Researcher: The target is a bacterial predicted Fe-Mo cluster-binding protein of the NifX family.

Target sequence: MKIAFTSQGTTPDAPMDPRFGRTAFLLVYDEESGQYEHCDNRQVEGVAHGAAVQTARRLFEMGAQVLVTGNGPGGNAASVLQRSGVQTFIGAGGMTVERAYAAWKSGKLQRFE

Starting minibinder sequence: SIEEEIEDLKRRAPHANMSTLFDVYALYFVVQERLEEMGEEETELRERYESYYSQLSELIPEATRKIEEKERRERRRHHN

The predicted pose of the binder on its target:
Amino acid sequence: MKIAFTSQGTTPDAPMDPRFGRTAFLLVYDEESGQYEHCDNRQVEGVAHGAAVQTARRLFEMGAQVLVTGNGPGGNAASVLQRSGVQTFIGAGGMTVERAYAAWKSGKLQRFE
Amino acid sequence: SIEEEIEDLKRRAPHANMSTLFDVYALYFVVQERLEEMGEEETELRERYESYYSQLSELIPEATRKIEEKERRERRRHHN
Repeated sequence: MKIAFTSQGTTPDAPMDPRFGRTAFLLVYDEESGQYEHCDNRQVEGVAHGAAVQTARRLFEMGAQVLVTGNGPGGNAASVLQRSGVQTFIGAGGMTVERAYAAWKSGKLQRFE
Repeated sequence: SIEEEIEDLKRRAPHANMSTLFDVYALYFVVQERLEEMGEEETELRERYESYYSQLSELIPEATRKIEEKERRERRRHHN
């Protein structure tokens, strides 16, 4: 399974980015390979409209099936994520990516619907 | 132009994939945000953008249905 994280950095010890649409980086963990892959998403900060759609497209193209983030996605992003089949979990703000993974794996994060 | 983009999306919708759906949503939200920004004196521009919004709002369920039909066909082949 591939799990995407909104991150302030490129490694699993980086703090989560609490924002979805304007997250600095996406990290995707592949449970089958044990490897993290990252995407620099900082270019969306200059986007006037549609940042959340661009971010959702990127994580979908990376093959993510689950998203773990801090704050819930806005209504626009939520619609796109729901249609793409990505399951979203929230409340990981203040964690590192690796801690957010452990929290999600143990069922401690709230599912966003 | 927005009209040209909508016509392109209409041509793509009968054969939609996730890329098509992302493109429809991207334009849909741009149009929505512009409508929210418009002043009351922009009556003609507002009418034009409301037409765009209406057309795009129809493309979302059309594209979604086509993607779901493709997913169901793939699921049947996998089980057969």

Modeller: All structures and binding outcomes here are computational predictions, not measurements.

Researcher: The first trial is T64I. Binder Thr64, in helix 3, rests against target Arg83. Would this variant outcompete the starting design?

Modeller: Plausibly not; they are predicted to be evenly matched. Isoleucine lies against Arg83 too, which suggests the hydroxyl is dispensable. The starting design remains the current lead.

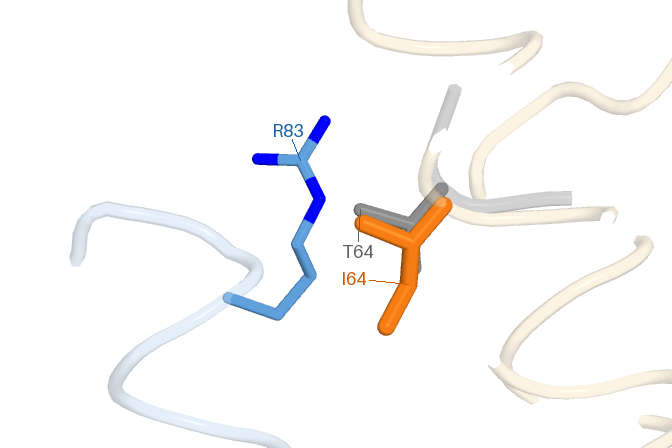
T64I beside target Arg83, with the old side chain gray, the new one orange and target residues blue. Throughout, dashed lines are the polar contacts of just the one model drawn; only those that persist from model to model count as bonds in the text.

Researcher: Binder Glu33, in helix 2, touches and hydrogen-bonds to His49 in a target loop. Describe the change in predicted affinity from E33I.

Modeller: Predicted affinity falls, so Glu33 stays. The variant has no reliable modelled placement, but isoleucine's side chain cannot hydrogen-bond, which may explain the loss.

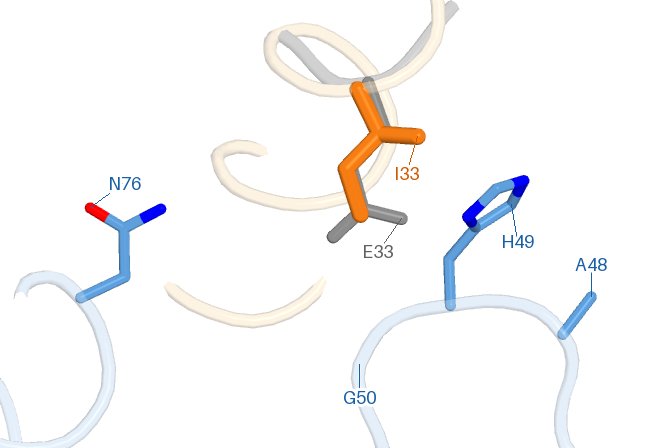
E33I with target Ala48, His49, Gly50 and Asn76.

Researcher: Back at binder Thr64, against target Arg83, how would binding shift with T64E?

Modeller: It is not expected to shift. Glutamate keeps the contact and adds a salt bridge to Arg83, whose benefit may be offset by the cost of shedding water. Thr64 stays.

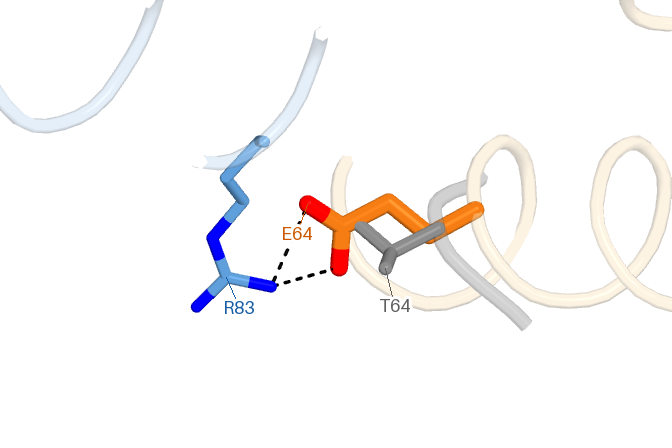
T64E with target Arg83.

Researcher: Binder Glu71, in helix 3, only grazes target Arg83. Does E71D impair binding?

Modeller: No; predicted binding is left intact. The shorter aspartate makes no consistent target contact, so the position seems peripheral. The current lead is unchanged.

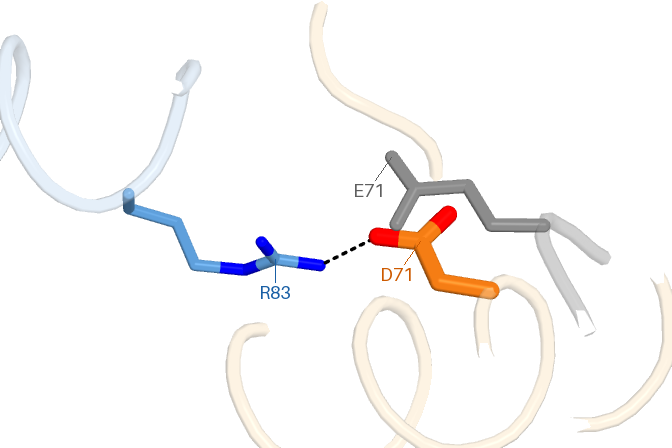
E71D with target Arg83.

Researcher: Binder Val30, in helix 2, just brushes target His49. Is V30L an upgrade or a downgrade?

Modeller: Neither; a sideways move in the predictions. The longer leucine settles against His49, but the extra contact brings no evident benefit, and Val30 stays.

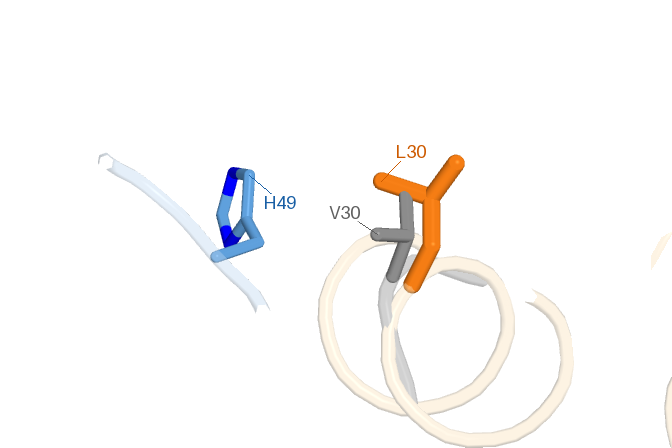
V30L with target His49.

Researcher: Binder Phe22, in helix 2, nestles among Ala56, Arg57, Phe60 and Val80 on the target's helices. Would F22V outcompete the current lead?

Modeller: No, it is predicted to lose by a wide margin. No trustworthy bound arrangement emerges. Valine is hydrophobic but probably too short to fill the space the ring occupies, and Phe22 is kept.

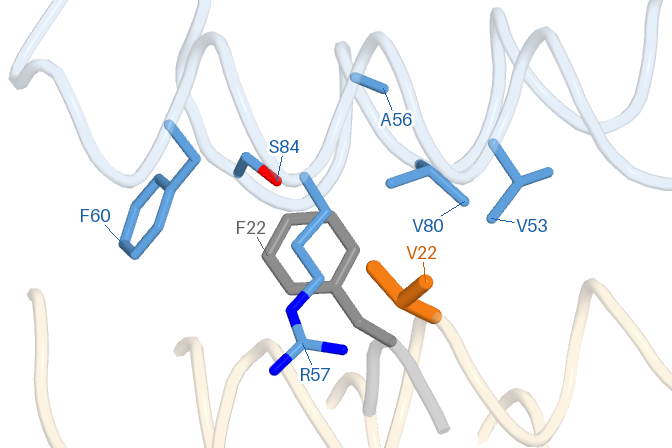
F22V with target Ala56, Arg57, Phe60 and Val80.

Researcher: F22Y adds a hydroxyl to that same ring, amid the same target residues. What happens to predicted affinity?

Modeller: It falls sharply, so Phe22 stays. The variant cannot be placed with confidence. My inference is that the hydroxyl crowds a snug site or is buried without a hydrogen-bond partner.

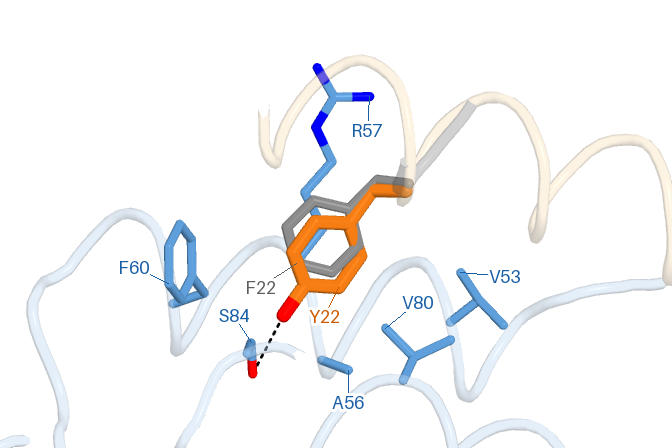
F22Y with target Ala56, Arg57, Phe60 and Val80.

Researcher: Binder Glu37, in helix 2, has marginal contact with target His49. How would binding shift with E37H?

Modeller: Predicted binding would probably not shift. Histidine finds no lasting target contact, while binder Tyr25 gains a hydrogen bond to target Arg83. Position 37 appears to contribute little here, and the substitution is not kept.

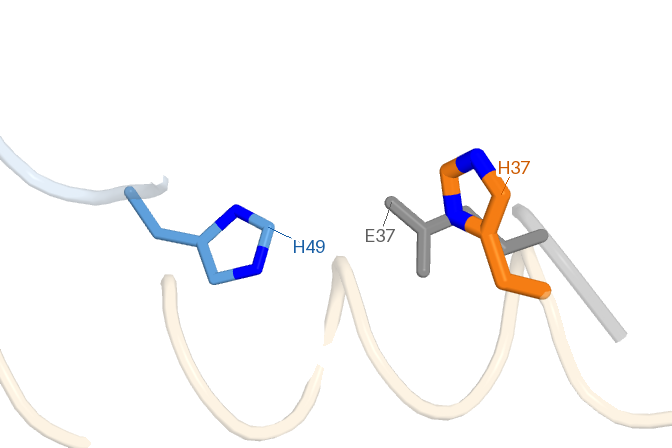
E37H with target His49.

Researcher: Binder Phe29, in helix 2, lies against target Val53 and Asn76. Does F29E impair binding?

Modeller: No, it greatly improves predicted binding, and this variant becomes the current lead. Glutamate retains both contacts and reaches target Gly50. Binder Tyr25 and Tyr28 now meet target Asn76, and binder Glu33 trades its hydrogen bond to target His49 for one to the Gly50 backbone. Glu29 sits near the start of a target helix, where exposed backbone NH groups plausibly welcome a negative charge.

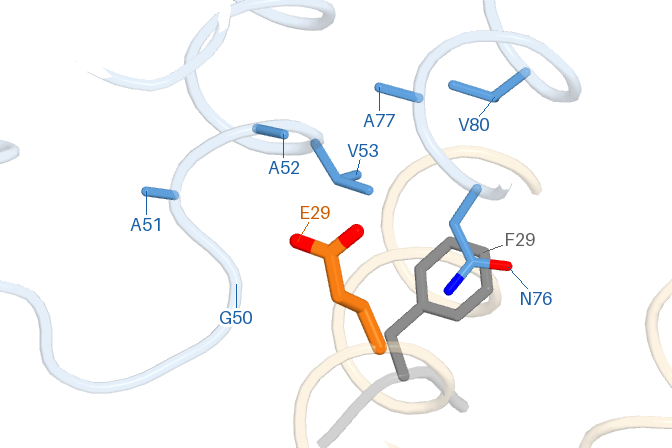
F29E with target Gly50, Ala51, Ala52, Val53 and Asn76.

Researcher: In this lead, binder Thr64 both touches and hydrogen-bonds to target Arg83. Is T64I now an upgrade or a downgrade?

Modeller: Neither; it is predicted to be a sideways move. Isoleucine keeps the contact without the hydrogen bond, suggesting that bond matters little. Thr64 stays.

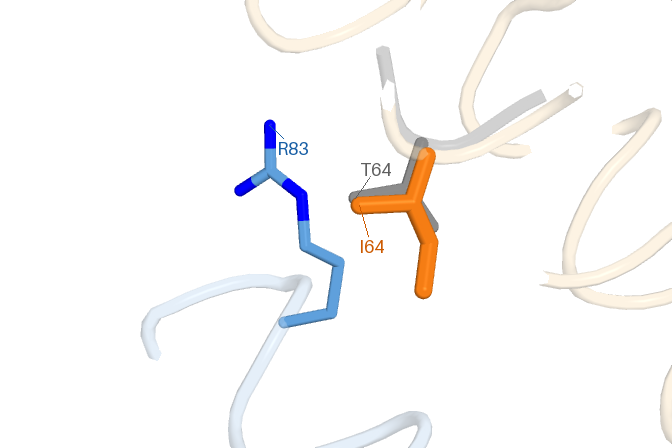
T64I with target Arg83.

Researcher: Binder Glu29 contacts target Gly50, Val53 and Asn76. Would E29R outcompete the current lead?

Modeller: No, it is expected to lose heavily, so Glu29 stays. There is no dependable model of the complex, but a long, positive side chain probably suits the start of that target helix poorly.

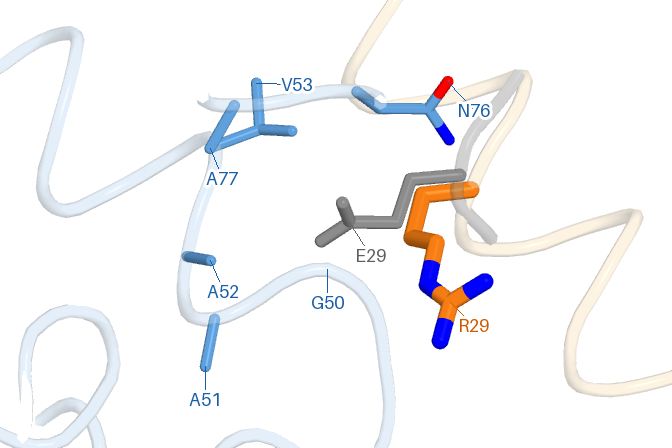
E29R with target Gly50, Ala51, Ala52, Val53 and Asn76.

Researcher: Binder Ala26, in helix 2, scarcely reaches target Val53. Describe the change in predicted affinity from A26Y.

Modeller: Predicted affinity rises, and A26Y joins F29E in the current lead. Tyrosine lies against target Gly50 and Gln54, probably covering surface that alanine's methyl group leaves open.

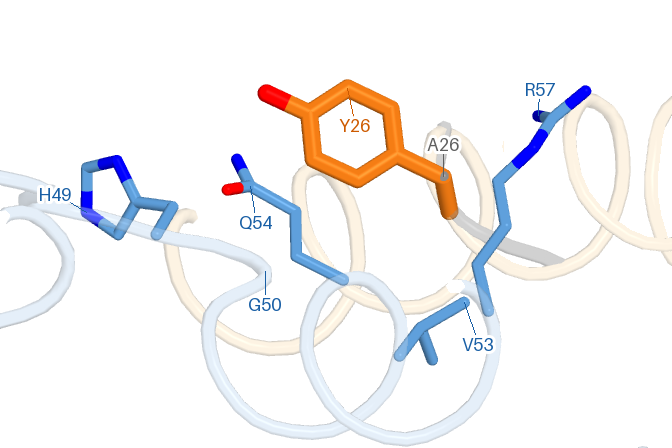
A26Y with target His49, Gly50, Val53, Gln54 and Arg57.

Researcher: Binder Tyr25, in helix 2, spans target Asn76, Ser79, Val80 and Arg83, and hydrogen-bonds to Arg83. How would binding shift with Y25L?

Modeller: It is predicted to weaken greatly, so Tyr25 stays. Leucine touches target Val53, Val80 and Arg83 but gives up Asn76, Ser79 and the hydrogen bond. Binder Tyr28 also loses target Asn76, although binder Tyr26 and Glu29 gain target Val53 and Ala52, respectively. Tyrosine's broad ring and polar tip probably suit this mixed surface better.

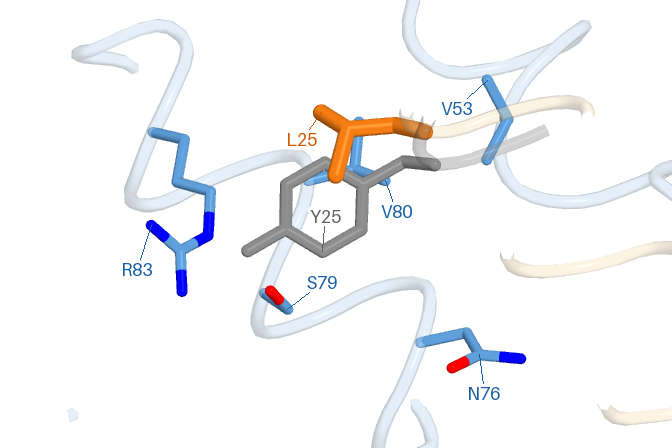
Y25L with target Val53, Asn76, Ser79, Val80 and Arg83.

Researcher: Binder Tyr28, in helix 2, leans on target Asn76. Does Y28R impair binding?

Modeller: No, it improves predicted binding and is carried into the current lead. Arginine hydrogen-bonds to Asn76, while binder Tyr26 gains contact with target Val53 and binder Glu29 with target Ala52. A flexible donor may suit the asparagine's amide better than a ring and let its neighbours settle closer.

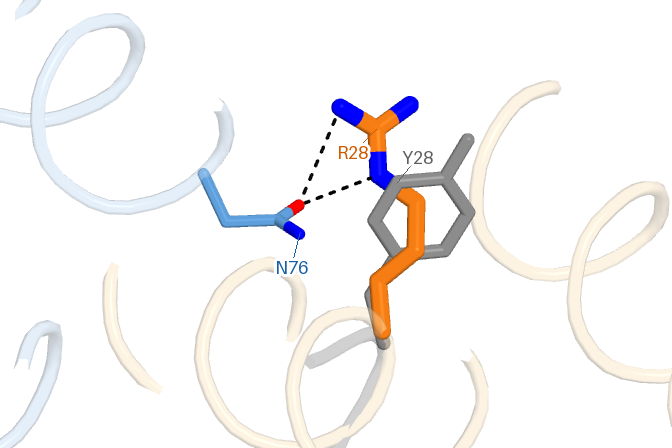
Y28R with target Asn76.

Researcher: Binder Phe22 still sits among target Ala56, Arg57, Phe60 and Val80. Is F22S an upgrade or a downgrade?

Modeller: A large predicted downgrade, and it is not kept. The bound geometry is uncertain, but small, polar serine presumably leaves this largely hydrophobic site unfilled.

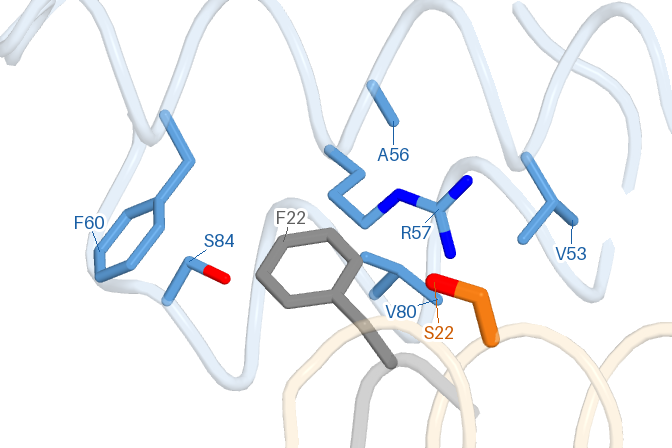
F22S with target Ala56, Arg57, Phe60 and Val80.

Researcher: Binder Ile60, in helix 3, rests on target Arg83. Would I60L outcompete the current lead?

Modeller: Plausibly not; they look evenly matched in the predictions. Leucine only skims Arg83, while binder Leu21 gains contact with target Val80 and binder Arg28 presses against target Asn76. These small changes may cancel out. Ile60 stays.

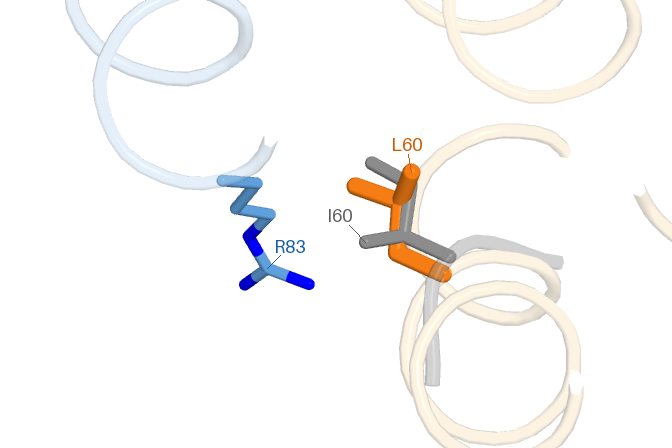
I60L with target Arg83.

Researcher: F22Q replaces the binder ring that contacts target Ala56, Arg57, Phe60 and Val80. Describe the change in predicted affinity.

Modeller: Predicted affinity falls steeply, and Phe22 stays. Glutamine touches and hydrogen-bonds to Arg57 but loses the other partners. Binder Tyr25 also loses target Val53, and binder Glu29 loses target Ala52. A hydrogen bond apparently cannot replace the ring's hydrophobic fit.

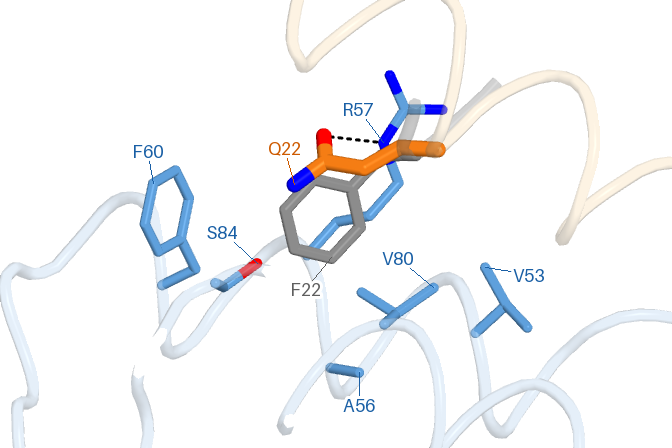
F22Q with target Ala56, Arg57, Phe60 and Val80.

Researcher: Which design is best overall?

Modeller: The one carrying F29E, A26Y and Y28R. It is predicted to bind far better than the start, and its interface is modelled with confidence.

Final sequence: SIEEEIEDLKRRAPHANMSTLFDVYYLREVVQERLEEMGEEETELRERYESYYSQLSELIPEATRKIEEKERRERRRHHN

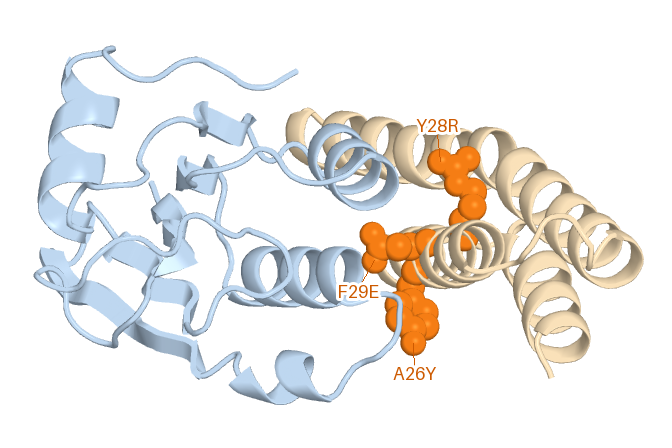
The final complex, with the target pale blue, the binder pale orange and the side chains from A26Y, Y28R and F29E as orange spheres.

Researcher: What does this target want from a binder?

Modeller: The predictions favor an interface carried by binder helix 2. At position 22 they favor phenylalanine, seated among target Ala56, Arg57, Phe60 and Val80. At 25 they favor tyrosine, reaching from target Asn76 to Arg83, and at 26 a large side chain such as tyrosine over target Gly50, Val53 and Gln54. Arginine at 28 offers a hydrogen bond to target Asn76. Glutamate is preferred at 29, and in the final model it hydrogen-bonds to the backbone of target Ala52 and Val53, consistent with capping that helix. Binder Glu33 is worth keeping beside target His49 and Gly50.

Binder Met18 also contacts target Phe60 and Ser84, and binder Asp23 forms a salt bridge with target Arg57, but no trial tests them.

Researcher: And what should a design avoid?

Modeller: The predictions disfavor smaller or more polar residues at binder position 22, even tyrosine, along with leucine at 25, arginine at 29 and isoleucine at 33. The substitutions tried at 30, 37, 60, 64 and 71 make little difference, so an added contact or salt bridge around target His49 or Arg83 is not in itself a reason to expect tighter binding.